Designing a minibinder against a 4Fe-4S ferredoxin-type domain-containing protein

Target, a Chloroflexota protein, possibly one domain of it: MDSELIQQIRNQARDLLESGTVKGVIGYERASDGLTARPFFAYEPAAVERLIFDETCSHNLARYLVDKKNEKMAVVVKPCDSRAINLLLNEEQIKRDMVFVIGVTCPGVVETSWNHKDEELQARCKTCQLVEPPVYDFLAKGEAVERPQGEPYLDVQEMESKPITERKAFWSEQFDRCIRCYACRQVCPGCYCPECFVEQLNPLWVGIRIAPKENELWQIMRAFHLAGRCIGCDECERVCPVDIPLSLLNRKLEKEVKELFDFQAGLNPEEQPPLATFKKEEKLGFEE

Starting binder, 93 residues: MSKKDKLFEIFFDIDDEEIREKIFKLEKKLIKILPEKGSNVGKIYSRLLKKFEEFKYLIFFNFLAHAVHEVKKIGDEEAKEILKELFDILKNN

Predicted starting complex, target first:
Amino acid sequence: MDSELIQQIRNQARDLLESGTVKGVIGYERASDGLTARPFFAYEPAAVERLIFDETCSHNLARYLVDKKNEKMAVVVKPCDSRAINLLLNEEQIKRDMVFVIGVTCPGVVETSWNHKDEELQARCKTCQLVEPPVYDFLAKGEAVERPQGEPYLDVQEMESKPITERKAFWSEQFDRCIRCYACRQVCPGCYCPECFVEQLNPLWVGIRIAPKENELWQIMRAFHLAGRCIGCDECERVCPVDIPLSLLNRKLEKEVKELFDFQAGLNPEEQPPLATFKKEEKLGFEE
Amino acid sequence: MSKKDKLFEIFFDIDDEEIREKIFKLEKKLIKILPEKGSNVGKIYSRLLKKFEEFKYLIFFNFLAHAVHEVKKIGDEEAKEILKELFDILKNN
């Protein structure tokens, strides 16, 4: 745990709360297990002493900004999380002057095992090239860390090399395990619709009961709605109680979007996603 | 047949050409009427399909995901019925 990095976060958070610049600060605190981190909302200067940052800070905190869009909030973001801020800004779900971004330089985050002794980097961090957030108001700087130079999309390429019948069987088996708990939707910063199509009753797009084909339709619709809008945080996979490899599906779509449009979500705040339908613009991102 | 167009066969196991043709006919019908009912989604996807025709299956699933929200927003019964028919085909095949 980098005490100088943590102190930079706490000092900035305290100043913002004391000055009244923000109503609250969204950061991380030590979880009840004493070993991992969890989301924490500090609404008073005294509460900032609970703020931490270390390699267990896996959650994408930007997802909470939509729930707080009517209040000026500060948020602690890893570089990958800040991509979600650019996404939300581009899609007009939050306003830039309503969020103070406390960025951190990120050494990578680790897998959290049931015994909490796993030191292995998360798969997304093995190929991550982001050290600084693409958007911030303040940057808390930690120790410099060299990142692995892994090739992206190797997992997708391995799946693509298999016969189509094998790929069908793999995904059918995965989606058949889905219990429709919707945890994957709840943690995703891009799943901010006030009424998801799975909650609509008139018409009823998918049934209430758990059925294999409807599970597949749900998961495909969610993933394809996020095509060109996924920032690769993998929260959806980490919260899945039946371990569906949602990151593999998300990465396949990310690869397709990159190949078709030379685009990755949230890296450039000025770029419009090529498959976005939320704006009434004369010229779309693919029509340059 | 391009490898890039295998998404239907991978996820929904729709191998019947007659069913695939019906799906794309319904997609095109919905794309045409959405602008008439006050939504720009149909214009966007018409342009996407023209530019990236070889990726029509990727575009279809992306369109379906966005059309659900647009049809709810505009409240048009004809658009709802077309989209409902698309979902019924996908759920049963």
């Amino acid at each position: 745990m980098d005490s100088e990095l943590i102190q930079q976060i706490r000092n900035q958070a305290r100043d913002l709360l004391e000055s009244g610049t923000v109503k609250g600060v969204i950061g991380y605190e030590r979880a009840s297990d004493g070993l991992t981190a969890r989301p924490f909302f500090a609404y008073e200067p005294a509460a900032v002493e609970r703020l931490i940052f270390d390699e267990t800070c896996s959650h994408n905190l930007a997802r909470y900004l939509v729930d707080k869009k009517n209040e000026k909030m500060a948020v602690v973001v890893k570089p990958c999380d800040s991509r979600a801020i650019n996404l939300l800004l581009n899609e007009e779900q939050i306003k830039r002057d309503m969020v103070f971004v406390i960025g951190v330089t990120c050494p990578g985050v680790v897998e959290t095992s049931w015994n909490h002794k796993d030191e292995e980097l998360q798969a997304r961090c093995k190929t991550c090239q982001l050290v600084e957030p693409p958007v911030y108001d303040f940057l808390a700087k930690g120790e410099a860390v060299e990142r692995p130079q892994g090739e992206p999309y190797l997992d997708v390429q391995e799946m693509e090399s298999k016969p189509i019948t094998e790929r069908k069987a793999f995904w059918s088996e995965q989606f058949d395990r889905c219990i429709r708990c919707y945890a994957c939707r709840q943690v995703c910063p891009g799943c901010y619709c006030p009424e998801c199509f799975v909650e609509q009753l008139n018409p009823l797009w998918v049934g209430i009961r758990i059925a294999p084909k409807e599970n597949e339709l749900w998961q495909i619709m969610r993933a394809f709605h996020l095509a060109g809008r996924c920032i690769g945080c993998d929260e959806c996979e980490r919260v899945c109680p039946v371990d569906i490899p949602l990151s593999l599906l998300n990465r396949k779509l990310e690869k397709e979007v990159k190949e078709l449009f030379d685009f990755q979500a949230g890296l450039n705040p000025e770029e419009q996603p090529p498959l976005a339908t939320f704006k009434k613009e004369e010229k779309l991102g693919f029509e340059e | 047949m391009s490898k890039k167009d295998k998404l239907f066969e991978i996820f929904f196991d729709i191998d019947d050409e007659e069913i695939r043709e019906k799906i794309f006919k319904l997609e095109k019908k919905l794309i045409k009427i959405l602008p008439e009912k006050g939504s720009n989604v149909g214009k966007i996807y018409s342009r996407l399909l023209k530019k990236f025709e070889e990726f029509k299956y990727l575009i279809f699933f992306n369109f379906l995901a966005h059309a659900v929200h647009e049809v709810k927003k505009i409240g048009d019964e004809e658009a709802k019925e077309i989209l409902k028919e698309l979902f019924d085909i996908l759920k049963n095949n």

The site is largely helical and hydrophobic, including target W171, W205, L217, I220, M221 and F224, with charged residues such as K168, E195 and E214 alongside. The binder meets it mainly through helices 1, 3, 4 and 5. Below, residues numbered up to 93 are the binder's, and higher numbers are the target's. All structures and changes in binding are computed rather than measured. Each step is compared with the reference, the best design so far.

1. What does N40→S + R47→K, both in helix 3, do? Prediction: The pair is predicted to impair binding. Position 40 loses a glancing contact with target K280, and position 47 exchanges its salt bridge to E287 for packing against F261. The binder adopts a different pose, and neither mutation can be blamed alone. The starting design remains the reference.

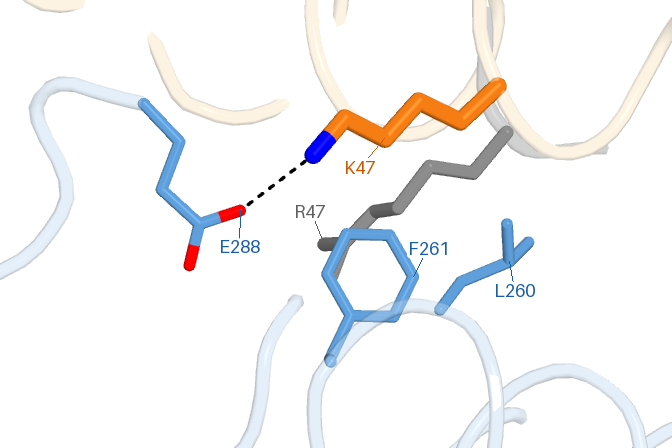
R47→K with target L260, F261 and E288; close-ups show old side chains in gray, new ones in orange and target residues in blue. Dashes in these pictures mark polar contacts in a single prediction; the description keeps to bonds found in a majority of the models.

2. What happens with R47→K + F55→Y? Prediction: Predicted affinity increases. Lysine preserves the positive charge and the salt bridge to target E287, and rests against F286. In a loop, Y55 lies against L260 as phenylalanine did. Since K47 also appeared in step 1, its partner mutation seems to matter. Both mutations are carried forward.

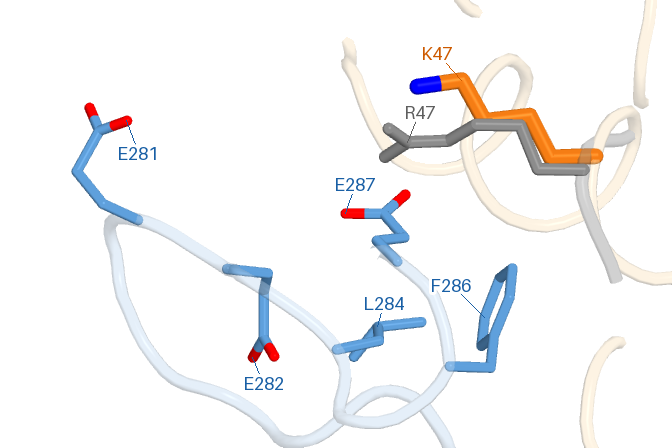
R47→K with target E282, L284, F286 and E287.

3. How does Y57→D, in helix 4, fare? Prediction: It is predicted to improve binding. Tyrosine only grazed target F224, and aspartate has no lasting target contact. Elsewhere, binder E9 meets K168 and L58 meets E256, while H66, F87 and L90 lose some packing. The benefit may be indirect, as the contacts offer no clear cause. D57 joins the reference.

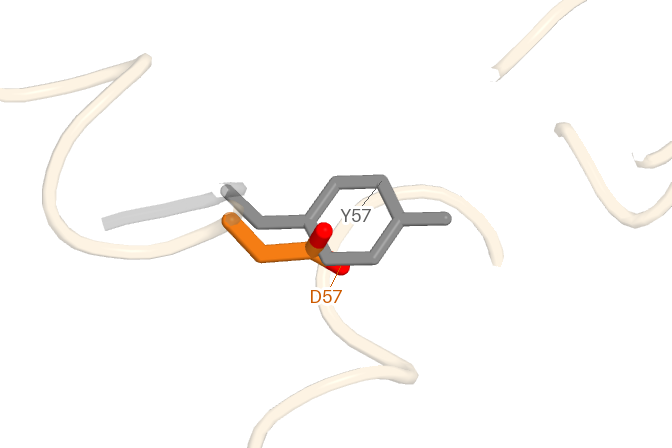
Y57→D, with no target residue near enough to draw.

4. What follows from K91→Y, in helix 5? Prediction: Predicted affinity is about the same. The salt bridge to target E214 goes, but tyrosine keeps the hydrogen bond to the W205 backbone and the packing against E214 and L217, and also reaches K213. Extra packing may offset the lost charge pair. The reference keeps K91.

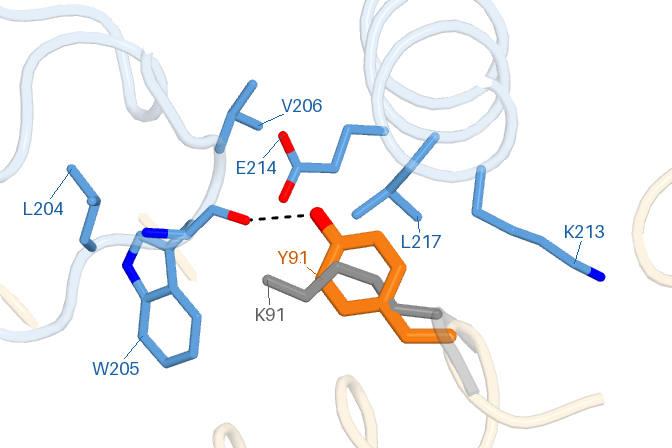
K91→Y with target W205, K213, E214 and L217.

5. What is the effect of F61→Y + A65→T, in helix 4? Prediction: Predicted affinity is much lower. Y61 still lies against target I220 and F224, and T65 touches M221 as well as H225, but the pose shifts. Both mutations bring bulk and a hydroxyl into a mostly nonpolar patch, which may accommodate them poorly. Neither is kept.

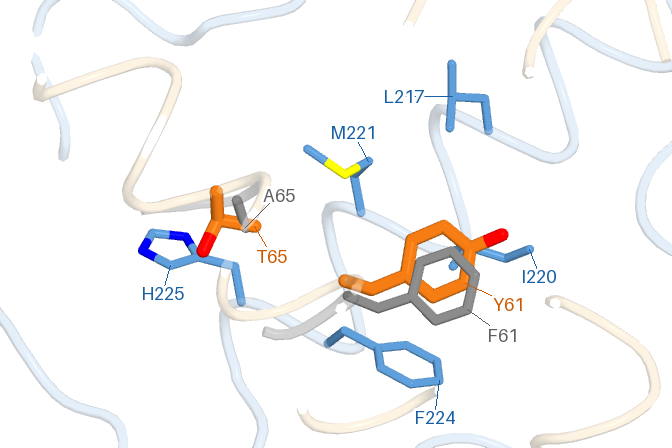
F61→Y + A65→T with target I220, M221, F224 and H225.

6. How does K47→I + H66→V compare? Prediction: The pair is predicted to impair binding severely. I47 still touches target F286 but cannot form the salt bridge to E287. In helix 4, H66 lay against H225, A276 and T277 and hydrogen-bonded to the A276 backbone; the shorter, nonpolar valine holds none of these. Either loss could underlie the shifted pose. The reference stands.

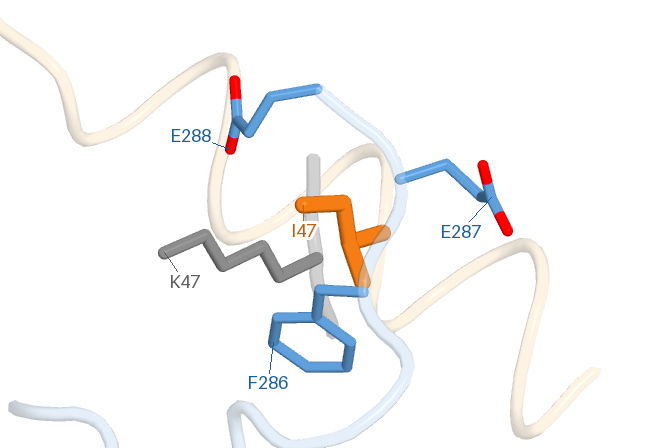
K47→I with target F286, E287 and E288.

7. What about K80→R + K91→E, in helix 5? Prediction: Predicted affinity decreases sharply. K80 rested against target P203, and K91 paired with E214. The variant cannot be placed reliably, so its contacts are unknown. Repulsion between E91 and E214 is plausible, though R80 may contribute. Both mutations are dropped.

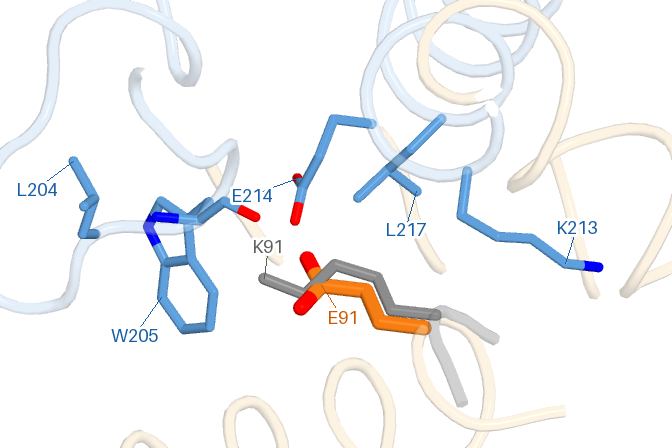
K91→E, overlaid on the reference pose, with target W205, K213, E214 and L217.

8. What does L7→Y + V68→E do? Prediction: It is predicted to impair binding greatly. In helix 1, position 7 loses target F224. In helix 4, V68 nestled against F197 and W205, whereas glutamate only brushes L204 in a different pose. Burying a charge against those rings is probably costly, but this step does not separate the mutations. Neither is retained.

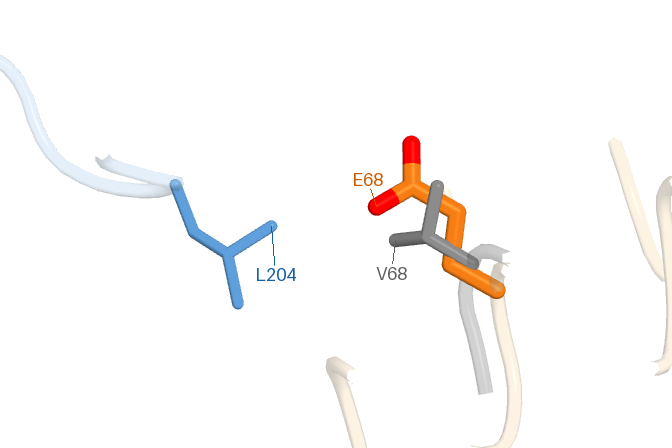
V68→E with target L204, the old binder overlaid on the new pose.

9. How does L7→W + K91→R fare? Prediction: There is little change in predicted affinity. W7 keeps target F224 and extends to K252, L253 and E256, while R91 preserves lysine's hydrogen bond and salt bridge. However, binder F11 loses F224 and L58 loses E256, so tryptophan may simply take over its neighbours' packing. The reference is unchanged.

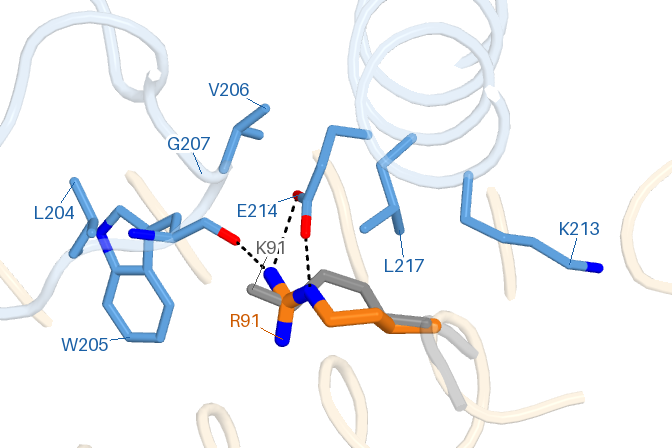
K91→R with target W205, K213, E214 and L217.

10. What comes of Y45→F + H66→Y? Prediction: Predicted affinity is far lower. Position 45, in helix 3, loses target A276. Y66 only skims H225 and L275, without histidine's backbone hydrogen bond, and the binder sits differently. Together with step 6, this suggests that histidine's size and polarity suit the spot, although neither step changes it alone. The pair is discarded.

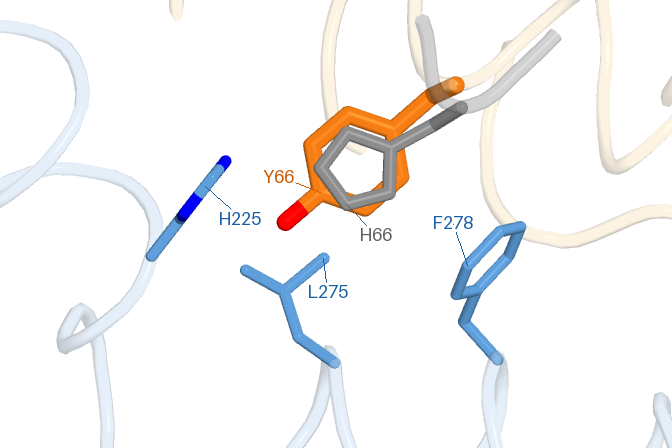
H66→Y with target H225, L275 and F278, the old binder overlaid on the new pose.

11. What is the effect of F8→E, in helix 1? Prediction: Predicted affinity decreases greatly. F8 had no persistent target contact, and glutamate merely brushes K168. Yet the pose shifts, separating binder I10 from R167 and F11 from F175, and breaking the hydrogen bond from the F12 backbone to K213. F8 may support this segment from within the binder, and it stays.

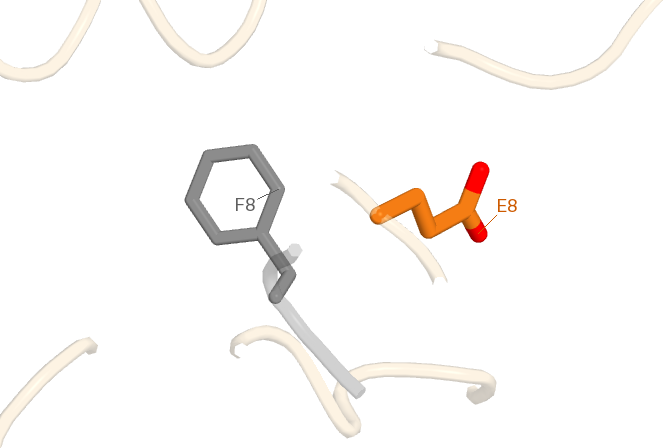
F8→E, the old binder overlaid on the new pose, with no target residue near enough to draw.

12. What happens with L90→F + N93→R, at the binder's C-terminal end? Prediction: These mutations are predicted to impair binding strongly. Both original residues lightly touched target K213, and L90 also grazed L217. No dependable pose emerges for the variant, so contacts do not explain the result. Neither mutation is adopted.

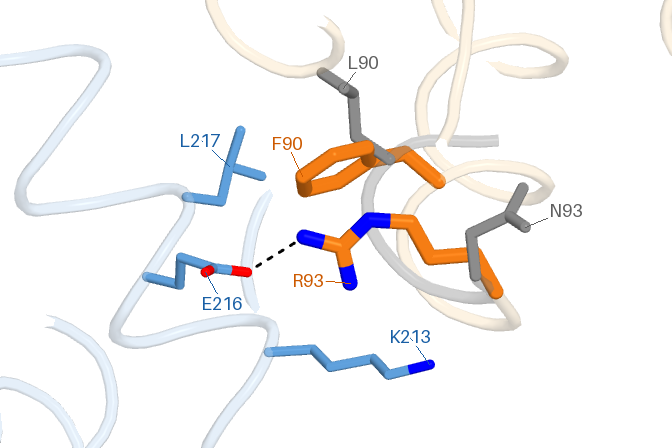
L90→F + N93→R with target K213, E216 and L217.

13. How does P35→K + K80→I compare? Prediction: Predicted affinity is higher. Position 35, in helix 2, has no stable target contact before or after. I80 replaces lysine's packing against target P203 with light touches on P203 and W205, while binder V41 and I44 gain T277. Removing proline may steady the helix, or isoleucine may suit its nonpolar neighbours; their shares are unresolved. Both enter the reference.

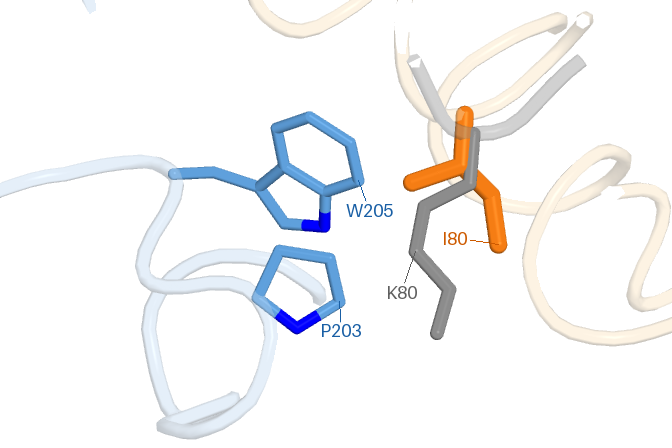
K80→I with target P203 and W205.

14. What does I10→V, in helix 1, do? Prediction: Binding is predicted to stay much the same. The smaller valine still reaches target R167, suggesting that isoleucine's extra carbon is dispensable. Binder F11 regains F224 and L58 regains E256, without evident benefit. The reference keeps I10.

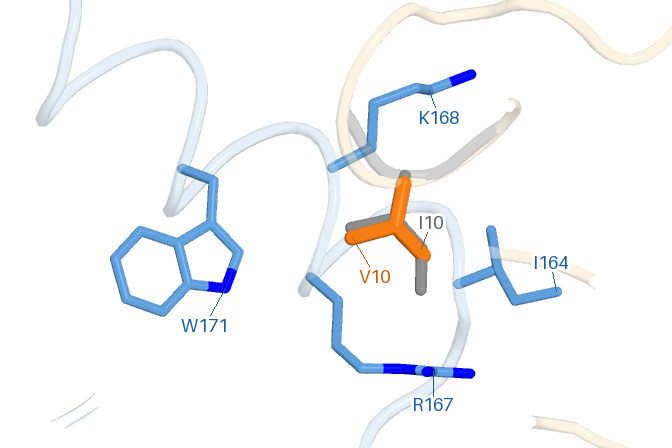
I10→V with target I164, R167, K168 and W171.

15. What follows from F61→R, in helix 4? Prediction: Predicted affinity decreases steeply. Phenylalanine covered target I220 and F224, but arginine holds only F224. Helix 1 contacts also rearrange, with binder D5 losing its salt bridge to K252. A flexible, charged side chain is probably a poor substitute for a ring on this hydrophobic surface. F61 stays.

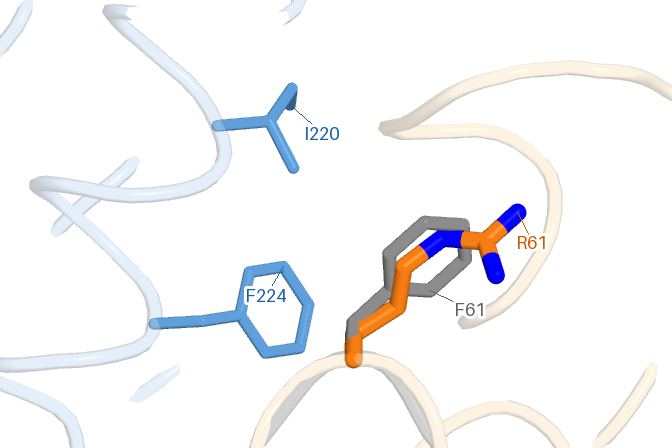
F61→R with target I220 and F224.

The best design overall comes from step 13. It carries P35→K + R47→K + F55→Y + Y57→D + K80→I, and its predicted affinity is far higher than that of the starting binder.

Final sequence: MSKKDKLFEIFFDIDDEEIREKIFKLEKKLIKILKEKGSNVGKIYSKLLKKFEEYKDLIFFNFLAHAVHEVKKIGDEEAIEILKELFDILKNN

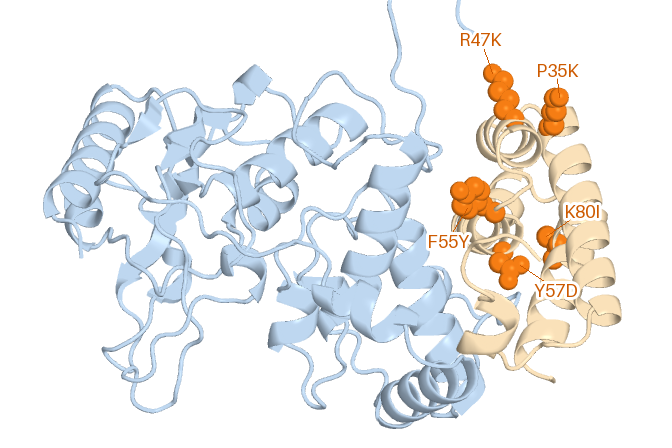
The final complex, with the target pale blue, the binder pale orange and side chains that differ from the start as orange spheres.

Against this target, the predictions favor preserving a hydrophobic centre. In the confidently modelled final interface, binder F11 meets target W171, F175 and I220, F12 meets L217 and I220, and F61 covers I220 and F224. V68 and F87 both lie against W205 and M221. The preferred side chains appear to be a nonpolar ring at 61, a small residue at 65, a compact hydrophobic one at 68, and histidine at 66, which ends up hydrogen-bonded to the L275 backbone. The evidence for 65, 66 and 68 comes only from paired mutations.

Around that centre, binder D13, K72 and K91 pair with target K168, E195 and E214, respectively. Position 91 accepts tyrosine, or arginine alongside W7, and each keeps the hydrogen bond to the W205 backbone. Position 10 tolerates valine. The predicted gains come from mutations outside the centre, including aspartate at 57. The predictions disfavor new charges or hydroxyls in the hydrophobic patch, probably an acid facing E214, and treating a residue such as F8 as expendable just because it makes no lasting contact with the target.